# Antibody Fv design against a DUF4440 domain-containing protein from Bacillota

Target sequence: MKEKILTLEKNLYKLEYISNKEWLEKIIDNNFSECGKSGYLFYKKDTIESLLECTEDRPIKIYNYEYKKIDEKTYLVHYITKSQDKIYYRTSIWINNLELKLLYHQATEFHEKIDLIEY

Starting Fv, numbered sequentially along each chain: VH: EVKLVESGGGLVQPGGSLKLSCAASGIDFSKSKMSWVRQTPEKRLEWVAYINSASRLIYYPDTVKGRFTISRDNAKNSLYLQMSSLRSEDTAMYYCAREWFDPDTIYKDAVWGAGTTVTVSS VL: DIQMTQSPSSLSASLGGKVTITCKASQDVKKKLAWYQHKPGKGPRLLIQYTDLLQPDIPSRFTGSGSGRDYSFSISNLEPEDIAIYYCLQKYGENTFGGGTQLEIK

Computed backbone of the complex, before any changes:
Amino acid sequence: MKEKILTLEKNLYKLEYISNKEWLEKIIDNNFSECGKSGYLFYKKDTIESLLECTEDRPIKIYNYEYKKIDEKTYLVHYITKSQDKIYYRTSIWINNLELKLLYHQATEFHEKIDLIEY
Amino acid sequence: EVKLVESGGGLVQPGGSLKLSCAASGIDFSKSKMSWVRQTPEKRLEWVAYINSASRLIYYPDTVKGRFTISRDNAKNSLYLQMSSLRSEDTAMYYCAREWFDPDTIYKDAVWGAGTTVTVSS
Amino acid sequence: DIQMTQSPSSLSASLGGKVTITCKASQDVKKKLAWYQHKPGKGPRLLIQYTDLLQPDIPSRFTGSGSGRDYSFSISNLEPEDIAIYYCLQKYGENTFGGGTQLEIK
């Protein structure tokens, strides 16, 4: 499960996957929400529309990946991404009800000094 | 400086076809999400088609699905609406619209043309 | 489809006055609601997005509020240029407009 979720998180930065509406509809939960640097909540429709605008791989690598099973169906992951001059601490919640789906994502600008270990 | 200009409207018989065009200038058309919206004689606004910048996301309401086709030519900064099997209820002023949604920035400008009239009448 | 019920269908008010227009959605639209102004011979103009986010170059006398299914739009200190039809638009599901409100100034 740990590696399966890591692979899914990586695929959300690859044009091959994020240009595929059917794949996005499948892996994003209908109750999905996220909040990033804009400070606004975005929902499944917003996220899919934004990802479908991408024309190239998102140039983001996953660092310091952490995985925790919270209960029988719920998984919490944390990781760090670097974009331009900024580092973001990211949190995702995945739910495995018959199918594994992304339920929540948070990105927060990260200010601590830390050694980045690529996964 | 920012301008959307619709053309191709006119009088057409029921069951006929018409192709609307929209020429864009003063915007980055290749990064723009585009829609067609119509205003009926009763002054109701109805969304009739949407296309994203890469033509990978296209939506129609059920009222026009299968009869209308939205398309774009990013090299010509042009948006199109092919209308077929036209009905009297398709009579409206048709607007070309740019919507810019970016989760990292608020909409800067929603841009609409002045419209082109389509009349479907015997 | 998410239905938008806009009220009233027409309004008449005095210069310098205040008017309020409401839209009720058939389901929660998560504050993804916009307000448009439409004048004859021109395309619609976006005034407010995300319930209360005023667009650039729009005067602060235009305000919006609401949550869930219930949304309001107000114009204070009415000016002659405010004569128009006003529409709400929900953007949570497939875009649907309210029925419109004709504003007249007496």

All structures and binding outcomes here are computational predictions, not experimental measurements.

## VL Y92->N

The first candidate replaces an aromatic ring in CDR-L3 with a small amide. The starting design, the initial reference, has no reliable placement on the target, so VL Y92 has no assignable contacts.

This variant is predicted to be a weaker binder than the reference. Its placement is also uncertain, leaving no structural explanation. VL Y92 stays.

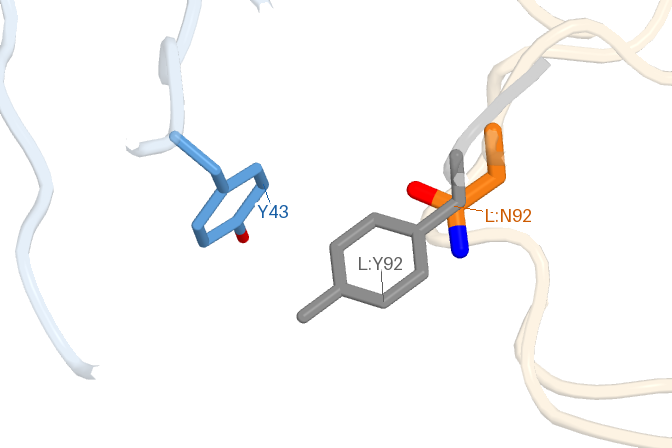
VL Y92->N near target Y43, with the old side chain gray, the new one orange and target residues blue. The close-ups each come from a single predicted structure, whose polar contacts are dashed; the description keeps to bonds found in a majority of the models.

## VH A54->L

This change enlarges a CDR-H2 alanine whose contacts are likewise unresolved.

The predicted effect is favorable. The Fv now has a defined position, with VH L54 against target E53 and T55. Leucine probably reaches nonpolar parts of these side chains that a methyl group cannot. This candidate becomes the reference.

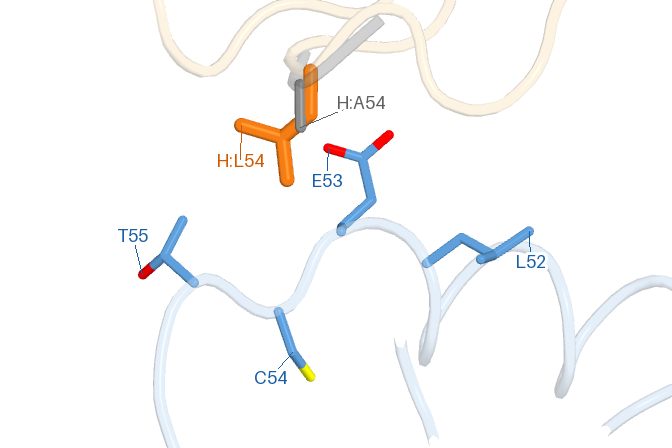
VH A54->L with target L52, E53, C54 and T55.

## VH K33->H

In CDR-H1, VH K33 rests against target E53. Histidine is shorter and usually neutral.

Predicted binding is essentially unaffected. VH H33 still touches target E53 and hydrogen-bonds to it, while the VL G93 backbone gains a hydrogen bond to target K45. The extra bonds bring no clear benefit, and lysine stays.

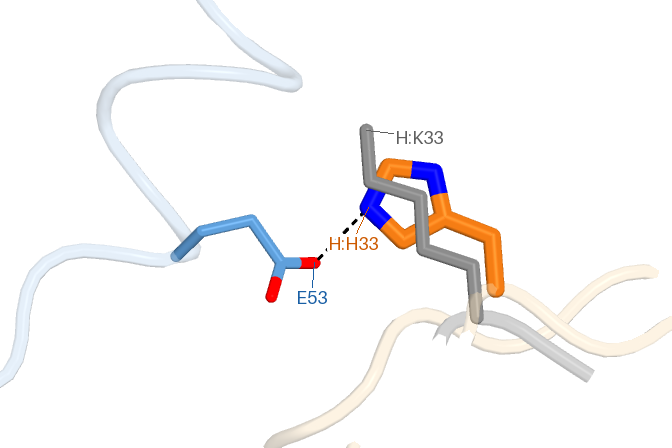
VH K33->H beside target E53.

## VH R56->F + VL K32->R

VH R56, in CDR-H2, contacts target S19 and hydrogen-bonds to the target C54 backbone. VL K32, in CDR-L1, lies against target Y43, forms a salt bridge with D46 and hydrogen-bonds to the L41 backbone.

The candidate is predicted to be a far weaker binder, and its position on the target becomes uncertain. Phenylalanine cannot supply arginine's hydrogen bond, but either change could be responsible. Neither is kept.

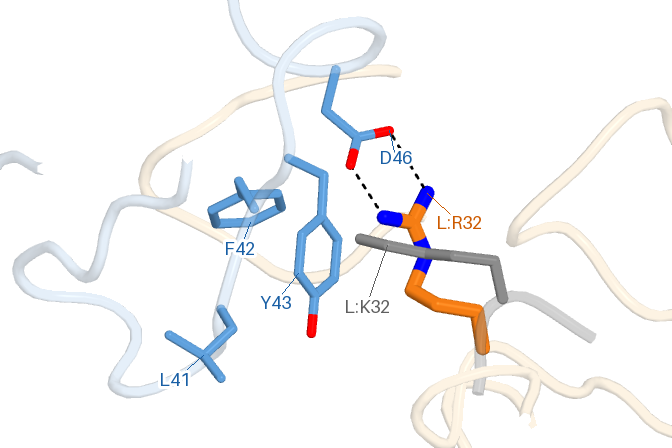
VL K32->R with target L41, F42, Y43 and D46.

## VH I106->R

VH I106, in CDR-H3, sits against the rings of target Y40 and F42.

Arginine here is predicted to be unfavorable. The model no longer settles on a binding mode. A compact hydrophobic side chain likely suits this aromatic patch better than a long, charged one, and isoleucine stays.

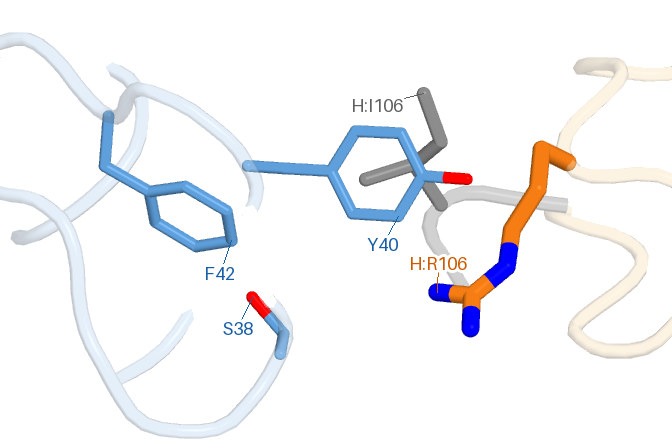
VH I106->R with target S38, Y40 and F42.

## VL K91->S

VL K91, in CDR-L3, only grazes target K45.

With serine, predicted binding improves greatly. The VL S91 backbone hydrogen-bonds to target K45. Removing a long, positive side chain plausibly relieves repulsion or crowding and lets the target lysine approach the main chain. This is the new reference.

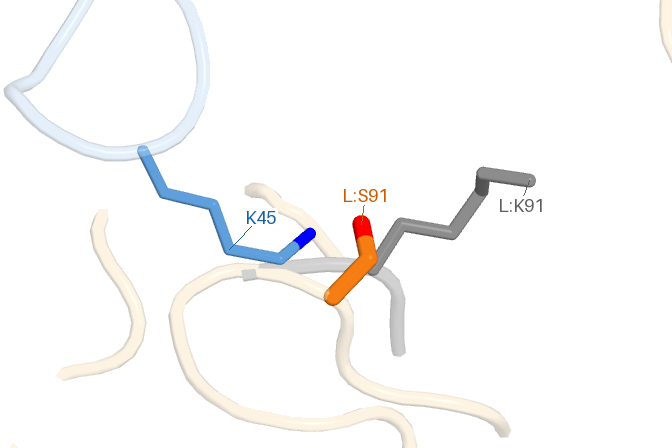
VL K91->S beside target K45.

## VH K33->E

This change reverses the charge of the CDR-H1 lysine resting on target E53.

The candidate is predicted to bind about as well as the reference. VH E33 sits near the like charges of target E49 and E53, and VH N52 loses its hydrogen bond to target E53. These contacts would suggest a penalty, so they do not explain the tolerance. Lysine is retained.

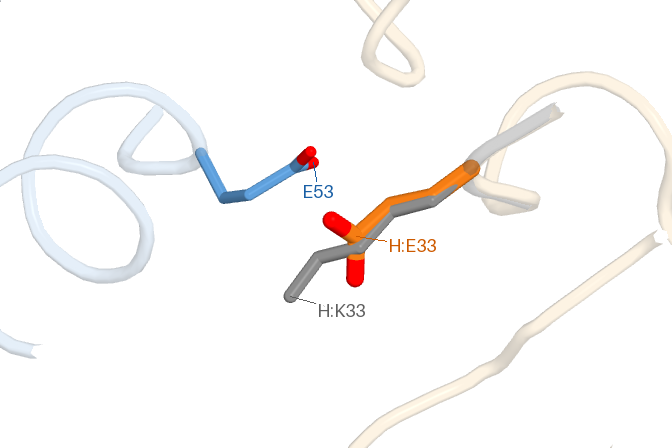
VH K33->E beside target E53.

## VH Y59->K + VL Y92->N

VH Y59, in CDR-H2, makes only marginal contact with target E49. VL Y92 now lies against target Y43.

The predicted effect is strongly unfavorable, and no dependable binding mode remains. Losing the VL Y92 ring may contribute, since asparagine also fared worse alone, but the share due to VH K59 is unknown. Both tyrosines stay.

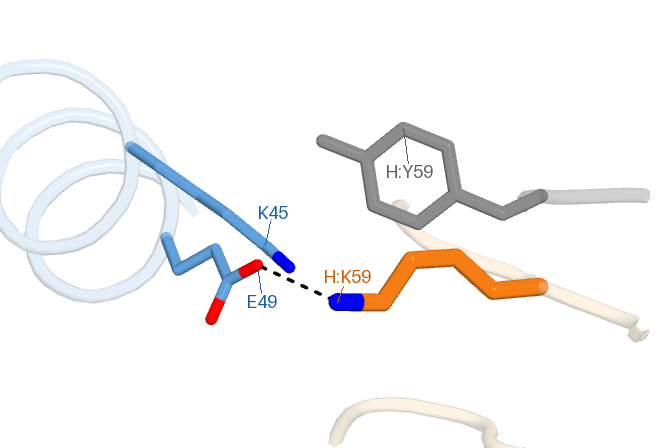
VH Y59->K with target K45 and E49.

## VH Y59->R + VL G93->D

Both original residues are peripheral: VH Y59 brushes target E49, and VL G93, in CDR-L3, brushes target K45.

Predicted binding suffers badly. VH R59 forms a salt bridge with target E49 but also presses against the positive target K45. VL D93 still only skims that lysine, and VH R56 loses contact with target L52. Charge repulsion or lost glycine flexibility could outweigh the new bridge; the two changes are not separated. The reference stands.

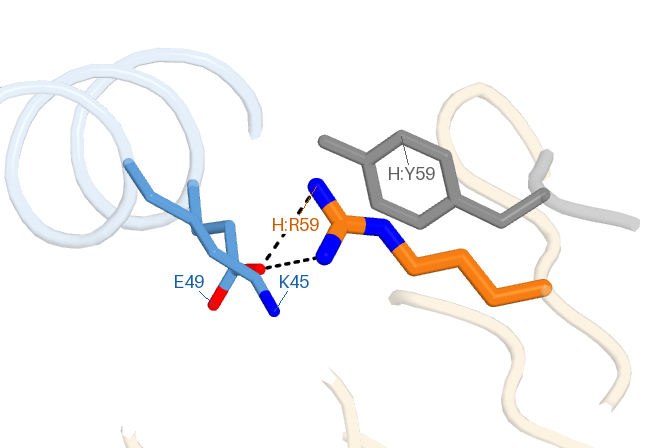
VH Y59->R with target K45 and E49.

## VL K32->R

Here the CDR-L1 change is made alone. In the current reference, VL K32 contacts target Y43 and pairs with target D46.

The variant is predicted to bind far more weakly. Yet VL R32 keeps both interactions and adds a hydrogen bond to the target L41 backbone. The contacts do not account for the drop, though the bulkier guanidinium may fit poorly. This change could also have sufficed to spoil the earlier pairing with VH R56->F. Lysine stays.

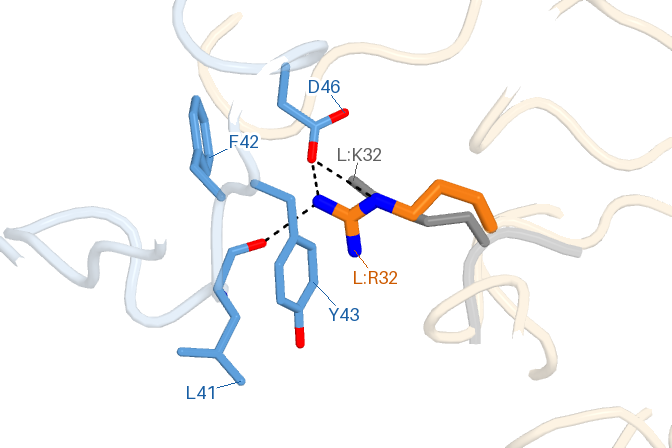
VL K32->R with target L41, F42, Y43 and D46.

## VH P103->W + VH A110->V

Both changes lie in CDR-H3. VH P103 touches target F42, while VH A110 has no persistent target contact.

Together they are predicted to be favorable. VH W103 spans target F42, D46, E49 and S50 and hydrogen-bonds to target E53; VH V110 remains off the interface. VH K33 trades its packing against target E53 for packing against E49 and salt bridges to both glutamates. VH N52 loses its hydrogen bonds to target E53 and the L52 backbone.

The broad indole ring with its NH donor is the likelier source of the gain, although valine could help by shaping the loop. Both changes enter the reference.

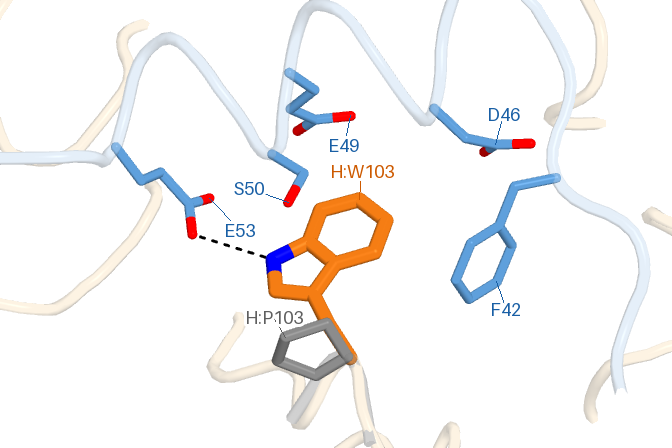
VH P103->W with target F42, D46, E49, S50 and E53.

## VH Y50->F

VH Y50, in CDR-H2, hydrogen-bonds to target E49. Phenylalanine removes only the hydroxyl.

Predicted binding hardly moves. VH F50 makes slight contact with target E49, and VH K33 no longer packs against that glutamate. The hydrogen bond appears dispensable, perhaps because water can replace it. The reference keeps tyrosine.

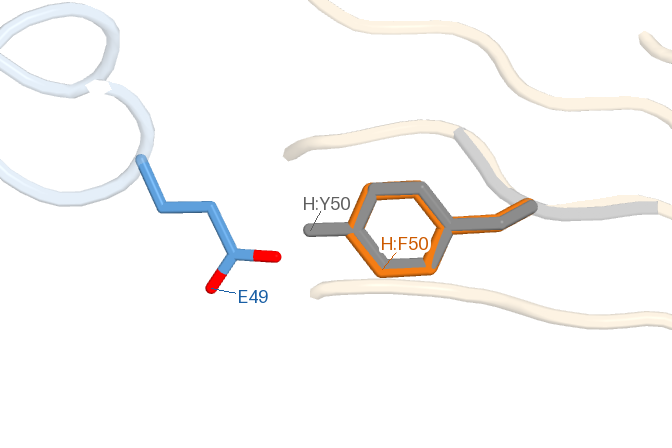
VH Y50->F beside target E49.

## VL Y50->L + VL L53->I

In CDR-L2, VL Y50 rests on target Y40, which VL L53 only just reaches.

This candidate is predicted to be about as effective a binder as the reference. VL L50 loses the contact, but VL I53 takes it up. Elsewhere, hydrogen bonds form from VH N52 to the target L52 backbone, VL K32 to the target L41 backbone, and the VL G93 backbone to target K45. VH K33 and VH Y50 lose their interactions with target E49. Gains and losses seem to balance, and neither change is adopted.

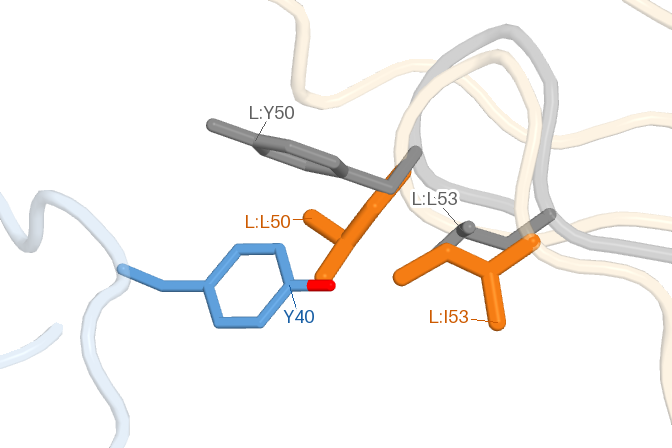
VL Y50->L + VL L53->I beside target Y40.

## VH S53->T + VL Y50->F

VH S53, in CDR-H2, lightly touches target E53, and VL Y50 contacts target Y40.

The pair is predicted to be unfavorable. VH T53 gets no better hold on target E53, VL F50 has no lasting target contact, and VH K33 stops packing against target E49. Leaving target Y40 with less cover may matter, but a cost from threonine cannot be excluded. The reference is unchanged.

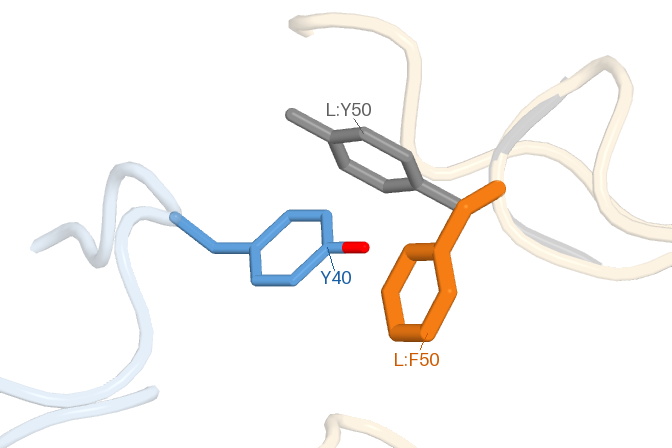
VL Y50->F beside target Y40.

## VH R56->W + VL Y50->K

VH R56 lies against target S19 and L52 and hydrogen-bonds to the target L52 and C54 backbones. VL Y50 rests on target Y40.

Predicted binding falls sharply. VH W56 contacts target L15, S19 and L52 but makes neither backbone bond, and VL K50 loses target Y40. VH K33 and VH Y50 also let go of target E49. New hydrogen bonds, from VH N52 to the target L52 backbone and from VL N95 and the VL G93 backbone to target K45, apparently fail to compensate. Either change may drive the loss, and both are dropped.

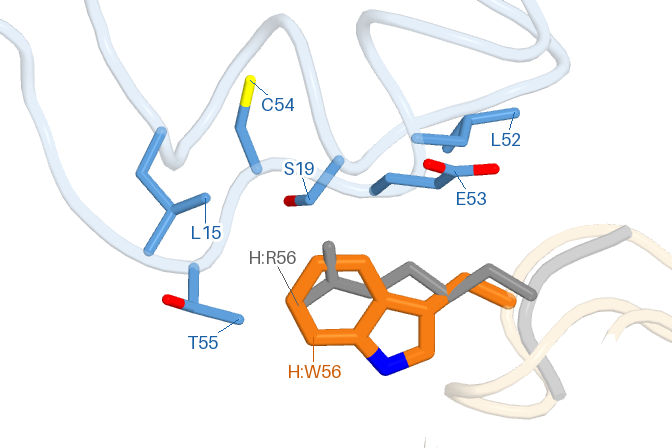
VH R56->W with target L15, S19, L52, E53, C54 and T55.

## The resulting design

The best design carries VH A54->L + VH P103->W + VH A110->V + VL K91->S. It is predicted to bind far better than the start, with a confidently modelled interface.

Final sequence: VH: EVKLVESGGGLVQPGGSLKLSCAASGIDFSKSKMSWVRQTPEKRLEWVAYINSLSRLIYYPDTVKGRFTISRDNAKNSLYLQMSSLRSEDTAMYYCAREWFDWDTIYKDVVWGAGTTVTVSS VL: DIQMTQSPSSLSASLGGKVTITCKASQDVKKKLAWYQHKPGKGPRLLIQYTDLLQPDIPSRFTGSGSGRDYSFSISNLEPEDIAIYYCLQSYGENTFGGGTQLEIK

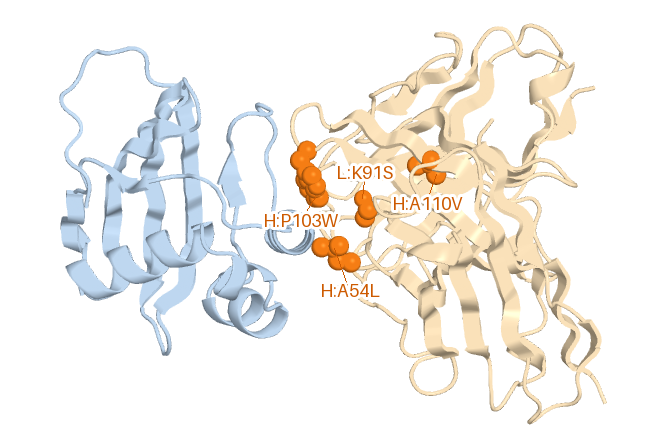
The whole final complex, with the target pale blue, the Fv pale orange and side chains that differ from the start as orange spheres.

## What this target wants from a binder

The predictions favor hydrophobic cover over the target's aromatic loop: VH I106 on Y40 and F42, VL Y92 on Y43, and VL Y50, or possibly VL I53, on Y40. Along the target's acidic helix, they favor VH W103, tested only alongside VH V110, and VH L54 where that helix ends at E53 and T55. VH L57 adds packing against target K21, E49 and L52.

Among polar positions, the models prefer a small serine at VL 91, with its backbone available to target K45, and lysine at VL 32 opposite target D46. VH R56 is worth preserving for its bonds to the target backbone, though its aromatic replacements were only tried in pairs. VH 33 and the VH Y50 hydroxyl appear more forgiving.

The predictions argue against arginine at VL 32 or VH 106, asparagine at VL 92 and, less certainly, added positive charge near target K45. An extra hydrogen bond or salt bridge does not by itself ensure better predicted binding.